# Reading the interface between a minibinder and a DUF1801 protein

The surface to be covered runs across several strands, the loops beside them and neighbouring helices, mixing methionines and aromatic rings with charged side chains. It belongs to a DUF1801 domain-containing protein from an unclassified Mucilaginibacter.

Target sequence: MEVNEYIQTLPEERQAAVLALHSLILSNDHSVKAKLSPMMGKIMIRYDQGETFKYALAGENKQLTLHCMPIYCNTRLKDKYLALLTGVKVQKGCINFVGKGPLPFEVLADLIAGCAAVDMPSIAARQKEHRQ

Starting binder, a helical design of 80 residues: MEYYEKIFVDFAEDMIEKIEENPEEYNEENALNSLKEMLKFFVAISDDPREIRRLYEQYDKYKERLKKLFEEIKRRREKQ

Co-folded model of the target and the binder:
Amino acid sequence: MEVNEYIQTLPEERQAAVLALHSLILSNDHSVKAKLSPMMGKIMIRYDQGETFKYALAGENKQLTLHCMPIYCNTRLKDKYLALLTGVKVQKGCINFVGKGPLPFEVLADLIAGCAAVDMPSIAARQKEHRQ
Amino acid sequence: MEYYEKIFVDFAEDMIEKIEENPEEYNEENALNSLKEMLKFFVAISDDPREIRRLYEQYDKYKERLKKLFEEIKRRREKQ
Repeated sequence: MEVNEYIQTLPEERQAAVLALHSLILSNDHSVKAKLSPMMGKIMIRYDQGETFKYALAGENKQLTLHCMPIYCNTRLKDKYLALLTGVKVQKGCINFVGKGPLPFEVLADLIAGCAAVDMPSIAARQKEHRQ
Repeated sequence: MEYYEKIFVDFAEDMIEKIEENPEEYNEENALNSLKEMLKFFVAISDDPREIRRLYEQYDKYKERLKKLFEEIKRRREKQ
């Protein structure tokens, strides 16, 4: 199943928002490729830079969830977007958009463009040292 | 709590909350695999041996909590 076909299986009220966020991620970070993947106990859209997890997007029953791993690697990105994202819950390892109100697409595009500069494969390479 | 340790715990608690709200949408194997992948990520970016040790301790704790949660979900379904 392709990502766009998967989006069409979501509740109708989620489809437009998920498609817009999916397109926003690909437009603002050209280093990633999208695929369907089990994440967080369910299938969602996963965005990898090379083989390294960088973003994930899910349409949940009560919220839209965006996992954005680069903000944990760059405190300036995290601090900037915590200040700009109102009405969203930036806790518990993800960005949760509760309700069905308009999404802050301009802020999110700027966030993803900033995250594009983070090289996730380089960060993942440190894992080999700790495992040995 | 250490910096990355707290973020890992927040991730695990968010996952548990989502599973409790909609248990039908979640699979135990996928949840356990995601917990392990997040552990590996935070271990890779931490450069503090004390934080790494606490990350593994939290992983063991949340792995067992997830297993118990899915056992309780199964028990509730069998009684309905």

Every structure here is a model, so each effect on binding is predicted, not measured. Mutations are always in the binder, and each variant is compared with the parent sequence, the best design up to that point.

## The contact faces of helices 1 and 2

Binder Tyr3 hydrogen-bonds to target Lys78, and Ala44 rests against target Arg126. What happens with Tyr3→Leu and Ala44→Tyr?

Prediction: The variant ranks worse and has no reliable docking position. Leucine cannot make the hydrogen bond, and tyrosine may crowd the target helix; either could be responsible.

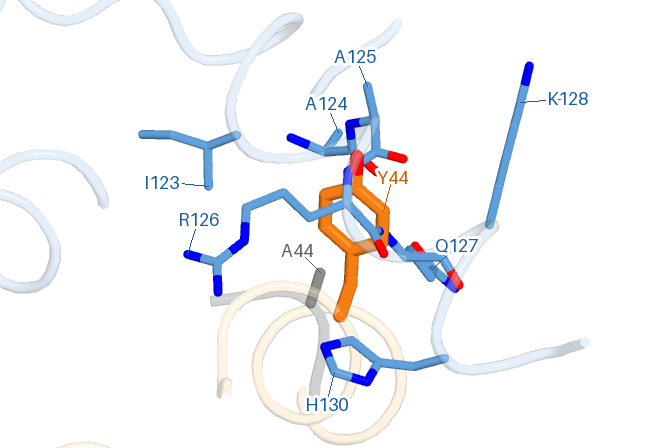
Ala44→Tyr, laid onto the parent's pose near target Ile123, Arg126 and Gln127, with the old side chain gray, the new one orange and target residues blue. In every panel, a dashed line is a polar contact in that particular model; a bond that most other predictions lack is treated as absent in the text.

Binder Met15 lies against target Met40, while Asn22 has no lasting partner. How do Met15→Leu and Asn22→His fare?

Prediction: They come out behind, with the binder's placement uncertain. Branched leucine may fit Met40 less well than flexible methionine, though histidine's part is unknown.

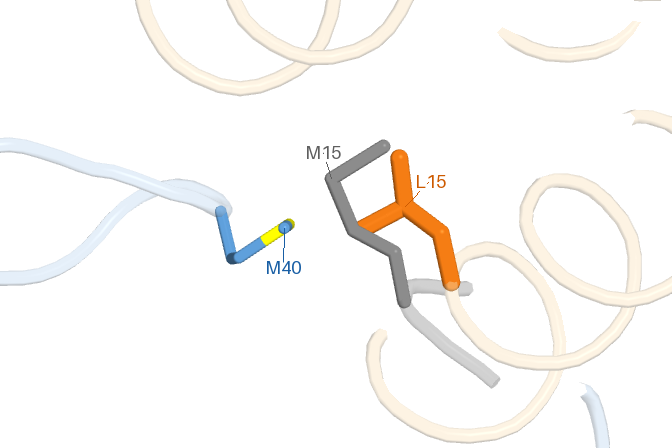
Met15→Leu beside target Met40.

Binder Ile7 leans on target Tyr72, and Val43 makes no consistent contact. What follows from Ile7→Ala and Val43→Thr?

Prediction: The ranking is about level. Ala7 still reaches Tyr72, and Thr43 grazes target Gln127 and His130. Binder Tyr3 now also lies against target Lys78, while Ile45 leaves target Ile123. A small side chain seems tolerable at position 7.

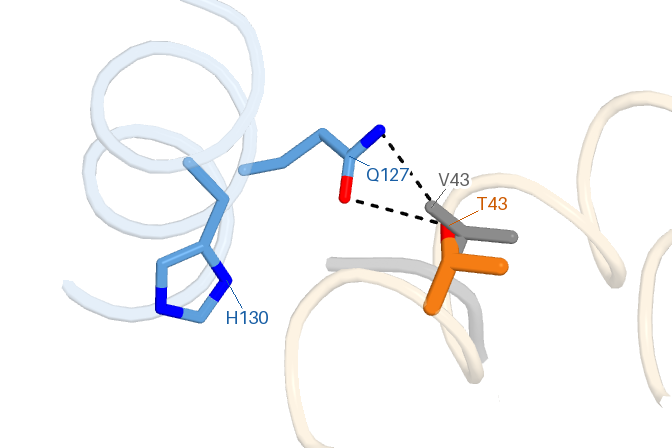
Val43→Thr near target Gln127 and His130.

Binder Lys40 has no regular partner, and Ala44 sits against target Arg126. Do Lys40→Glu and Ala44→Ser matter?

Prediction: The variant scores about even with its parent. Glu40 stays unengaged, which may explain why reversing the charge is tolerated, and Ser44 brushes target Ala124, Gln127 and Arg131. The backbone of binder Ile45 gains a hydrogen bond to target Gln127, while Phe41 loses target Cys73.

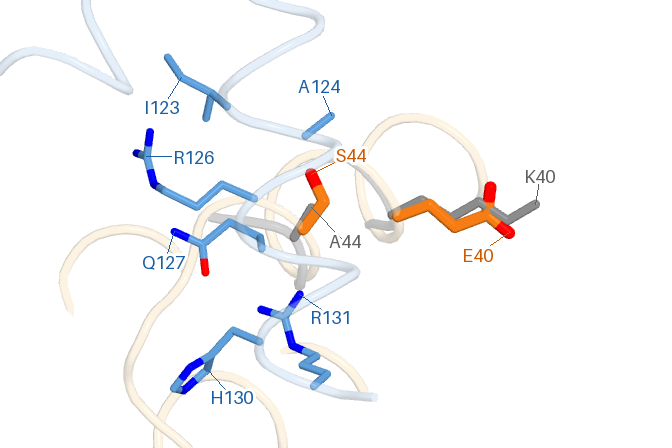
Ala44→Ser and Lys40→Glu near target Ala124, Arg126, Gln127 and Arg131.

Binder Glu37 forms a salt bridge with target Arg46. What if Glu37→Arg is paired with Ala44→Ile, at the contact with target Arg126?

Prediction: The pair is inferior by the score, and no dependable pose emerges. Arg37 would face a like charge, and isoleucine may be too bulky where alanine and serine fit.

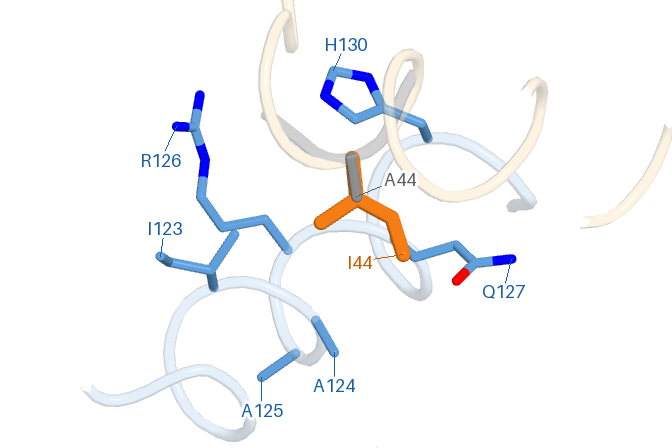
Ala44→Ile, laid onto the parent's pose near target Ile123, Arg126 and Gln127.

Binder Ile7 meets target Tyr72, and Phe11 meets target Met40. Where do Ile7→Tyr and Phe11→Gly lead?

Prediction: This variant scores below the parent, with no trustworthy pose. Glycine removes a hydrophobic ring and tends to loosen helices, and a tyrosine at position 7 may not compensate.

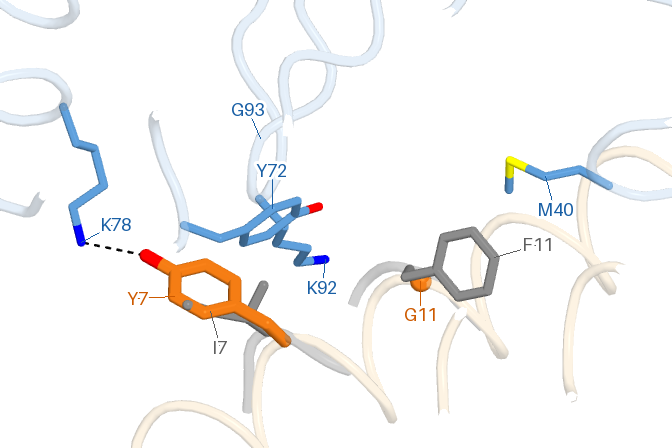
Ile7→Tyr and Phe11→Gly near target Met40, Tyr72 and Lys92.

## Along helix 2

Binder Ile45 touches target Ile123, while Lys40 remains free. What comes of Lys40→Arg and Ile45→Val?

Prediction: The ranking hardly moves. Arg40 reaches target Gln127 but approaches the like charge of Arg131, and Val45 only skims target Cys73, Ile123 and Arg126. Small gains and losses may cancel.

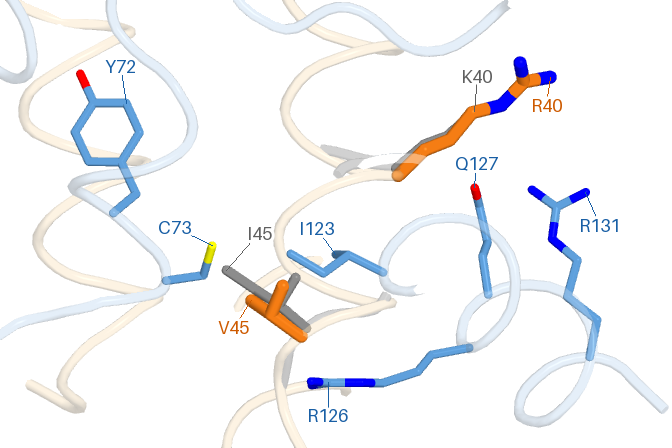
Ile45→Val and Lys40→Arg near target Cys73, Ile123, Gln127 and Arg131.

Binder Glu37 pairs with target Arg46, and Ile52 in helix 3 has no stable contact. What is the effect of Glu37→Ile with Ile52→Leu?

Prediction: The combination is computed to be unfavorable, leaving the docking unresolved. Losing the salt bridge is the likelier cause, since the other mutation is conservative.

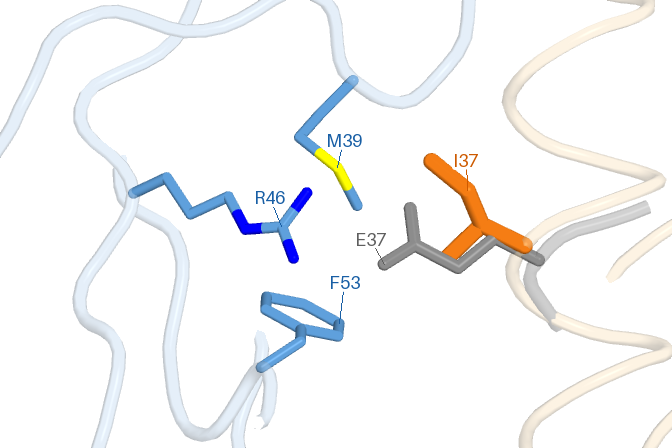
Glu37→Ile near target Met39, Arg46 and Phe53.

Binder Phe41 nestles among target Met69, Cys73 and Met120, while Glu21 has no fixed partner. How does Glu21→Asp with Phe41→Arg compare?

Prediction: It ranks worse, without a convincing bound arrangement. A charge among those nonpolar side chains is probably costly, although the mutation is not tested alone.

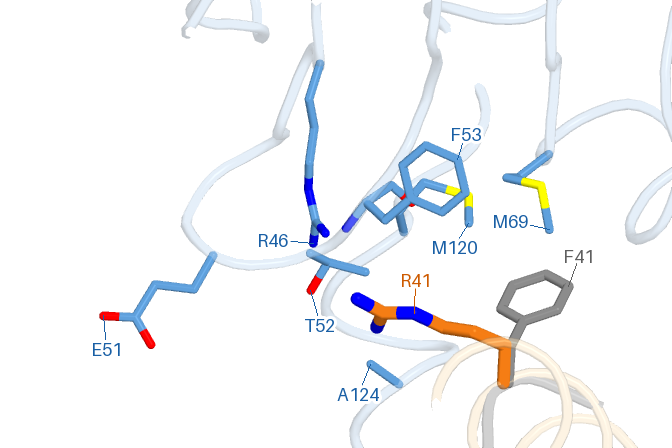
Phe41→Arg, laid onto the parent's pose near target Phe53, Met69 and Met120.

## The connecting loop and helix 2

Binder Tyr26 covers target Met40, Gly41 and Lys42, and Met38 touches target Met69. What do Tyr26→Arg and Met38→Gln do?

Prediction: The variant comes out ahead and becomes the parent sequence. Arg26 keeps contact with Gly41 and Lys42, hydrogen-bonds to the Met40 backbone and forms a salt bridge with target Glu60. Those bonds plausibly outweigh the nearby positive charge of Lys42. Gln38 still touches Met69, binder Ile45 gains target Tyr72, and binder Tyr56 gains target Arg131, so the credit cannot be assigned.

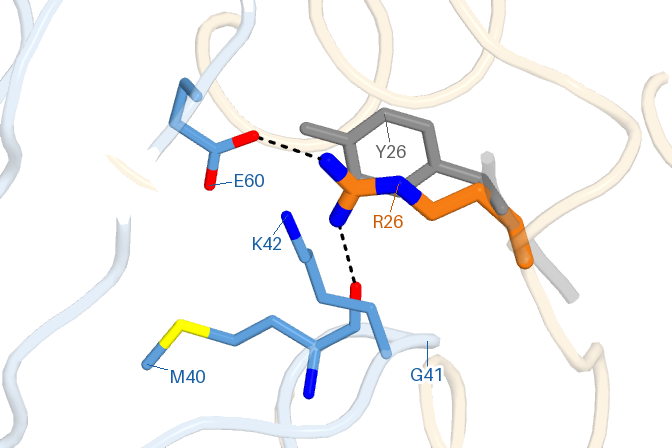
Tyr26→Arg beside target Met40, Gly41, Lys42 and Glu60.

With binder Ile45 against target Tyr72 and Tyr56 against target Arg131, what about Ile45→Trp and Tyr56→Asp?

Prediction: The variant falls far behind, with no well-defined pose. Tryptophan may be too large for its site, and aspartate gives up an aromatic contact.

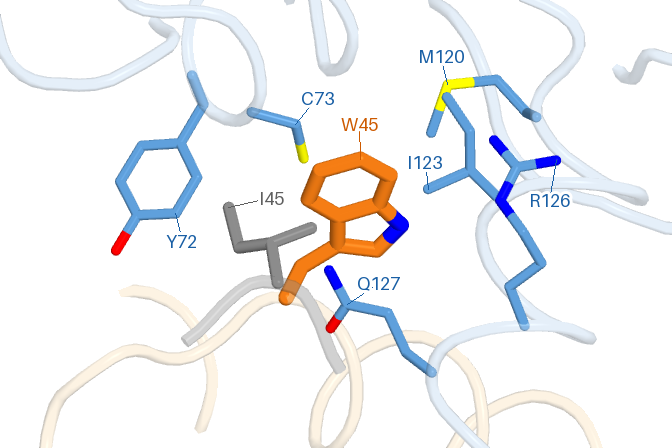
Ile45→Trp near target Tyr72, Cys73, Met120 and Ile123.

Binder Asn30 lies over target Pro38 and Gly41, while Glu2 has no persistent contact. How do Glu2→Phe and Asn30→Ala rank?

Prediction: They score above the parent, and both are carried forward. Ala30 keeps the same partners, Phe2 finds none, and binder Tyr56 loses target Arg131. These contacts do not explain the gain, though alanine may stabilize helix 2.

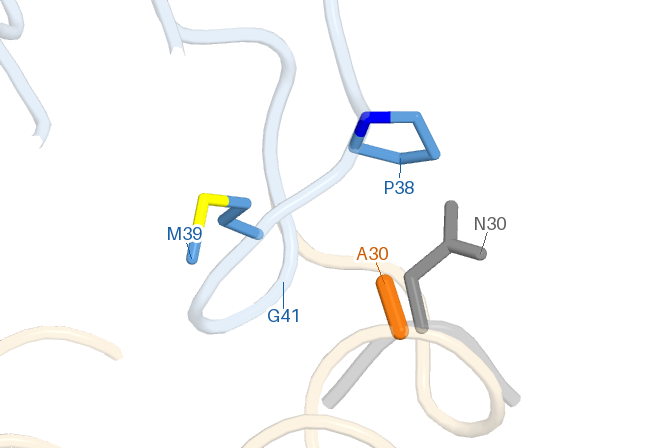
Asn30→Ala beside target Pro38, Met39 and Gly41.

## Helix 1 and the contacts around it

Binder Lys6 sits near the like charge of target Lys92, and Lys18 hydrogen-bonds to target Asn96. What results from Lys6→Arg and Lys18→Asn?

Prediction: The variant is far superior by the score and becomes the parent sequence. The binder shifts, with Arg6 hydrogen-bonding to the backbone of target Tyr72 and Asn18 to target Gln91. Binder Tyr3 trades target Lys78 for Gln127 and the Cys73 backbone, and binder Ile7 gains Cys73. Binder Glu37 loses target Phe53, and Arg26 no longer has the charge of target Lys42 close by. The gain probably reflects this whole reseating.

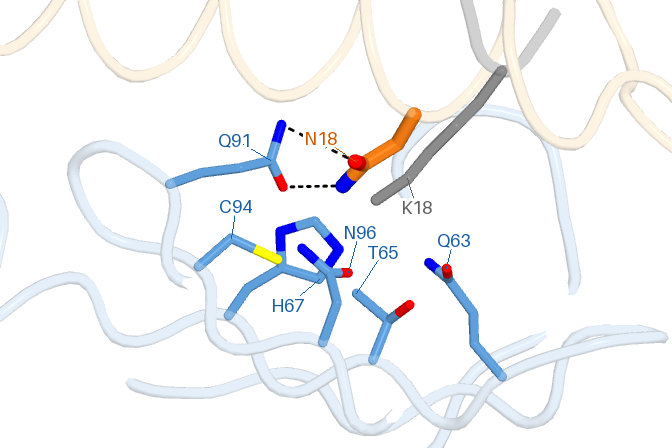
Lys18→Asn near target Gln91, Cys94 and Asn96.

Binder Ala31 lightly brushes target Met40 and Gly41, and Glu37 still pairs with target Arg46. What happens with Ala31→Lys and Glu37→Asp?

Prediction: The variant ranks far worse, and its placement is unreliable. Lysine may crowd the target loop, and aspartate, despite keeping the charge, may fall short of Arg46.

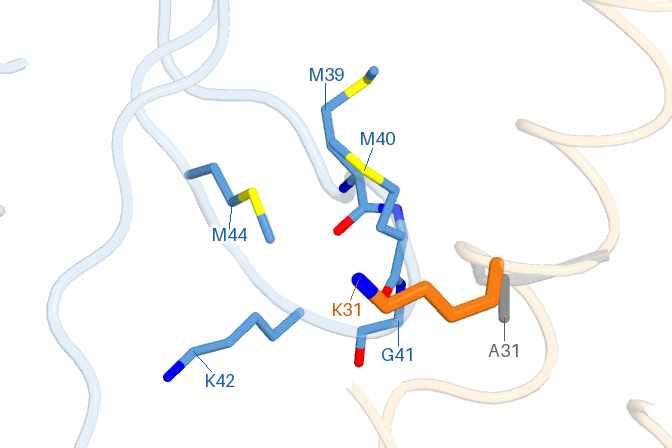
Ala31→Lys, laid onto the parent's pose near target Met40, Gly41 and Lys42.

Binder Phe11 now contacts target Met40, Met69 and Tyr72, and Ile45 contacts target Ala124. How do Phe11→Asn and Ile45→Leu fare?

Prediction: They are computed to be strongly unfavorable, with no credible pose. Asparagine, like glycine earlier, probably leaves the hydrophobic patch unfilled, though leucine may contribute.

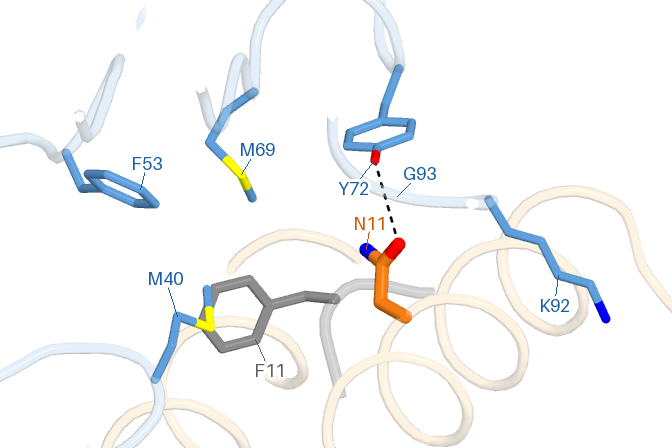
Phe11→Asn near target Met40, Met69 and Tyr72.

Binder Asp14 hydrogen-bonds to target Tyr72 and the backbone of target Lys92, Gly93 and Cys94, while its own backbone bonds to target Gln91. Ile45 touches target Ala124. What follows from Asp14→Glu and Ile45→Val?

Prediction: The variant scores far below the parent. Glu14 keeps most of those bonds but loses the one to Gln91, along with its packing against Cys94. Val45 retains Ala124. Binder Arg6 loses its bond to Tyr72, and Phe41 loses target Ile123. The longer acid may displace helix 1; valine is less suspect, although it was tolerated only in an earlier pose.

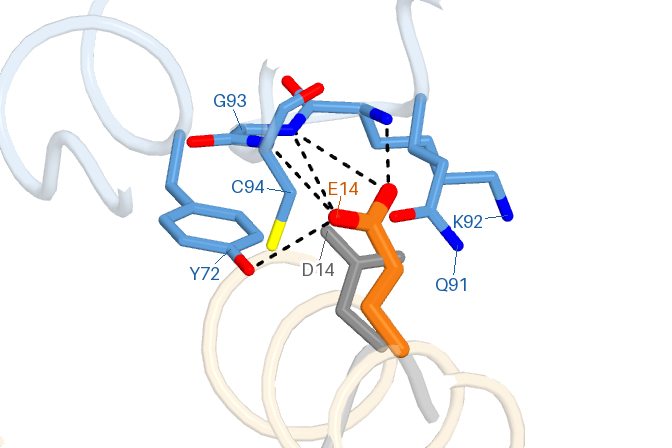
Asp14→Glu beside target Tyr72, Gln91, Lys92, Gly93 and Cys94.

Binder Arg26 bonds to target Glu60 and the Met40 backbone, and Asn27 pairs backbone to backbone with target Gly41. What do Arg26→Tyr and Asn27→Asp bring?

Prediction: The variant is inferior by the score. Asp27 preserves the backbone pairing, but Tyr26 offers Glu60 only a hydrogen bond and merely rests against Met40. Among other shifts, binder Glu25 gains a salt bridge with target Lys42 while Asp10 loses one with target Lys92. As in the earlier comparison, arginine seems preferable, though neither variant isolates it.

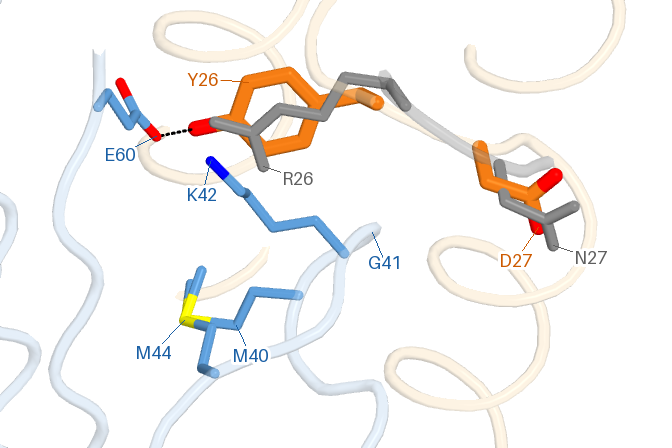
Arg26→Tyr and Asn27→Asp beside target Met40, Gly41, Lys42 and Glu60.

## What the target wants

The best design carries Glu2→Phe, Lys6→Arg, Lys18→Asn, Tyr26→Arg, Asn30→Ala and Met38→Gln. It ranks far better than the start, with a confidently modelled interface.

Final sequence: MFYYERIFVDFAEDMIENIEENPEERNEEAALNSLKEQLKFFVAISDDPREIRRLYEQYDKYKERLKKLFEEIKRRREKQ

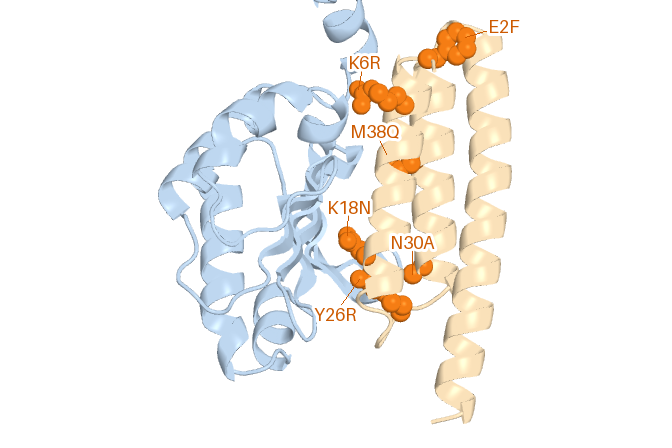
The final complex, with the target pale blue, the binder pale orange and side chains that differ from the start as orange spheres.

The predictions favor a hydrophobic centre, with binder Phe11 against target Met40, Met69 and Tyr72, Met15 against Met40, and Phe41 against target Thr52 and Ile123. Around it they favor polar side chains of the appropriate length: a short acid at binder position 14 for the backbone of target Lys92 to Cys94, Glu37 for target Arg46, Arg26 for target Glu60, Arg6 for the Tyr72 backbone and Asn18 for target Gln91.

They disfavor bulk at binder positions 31 and 44, tryptophan at 45, loss of the rings at 11 and 41, a longer acid at 14, and a shorter, nonpolar or positive side chain at 37. Because every variant pairs its mutations, each of these preferences remains an inference.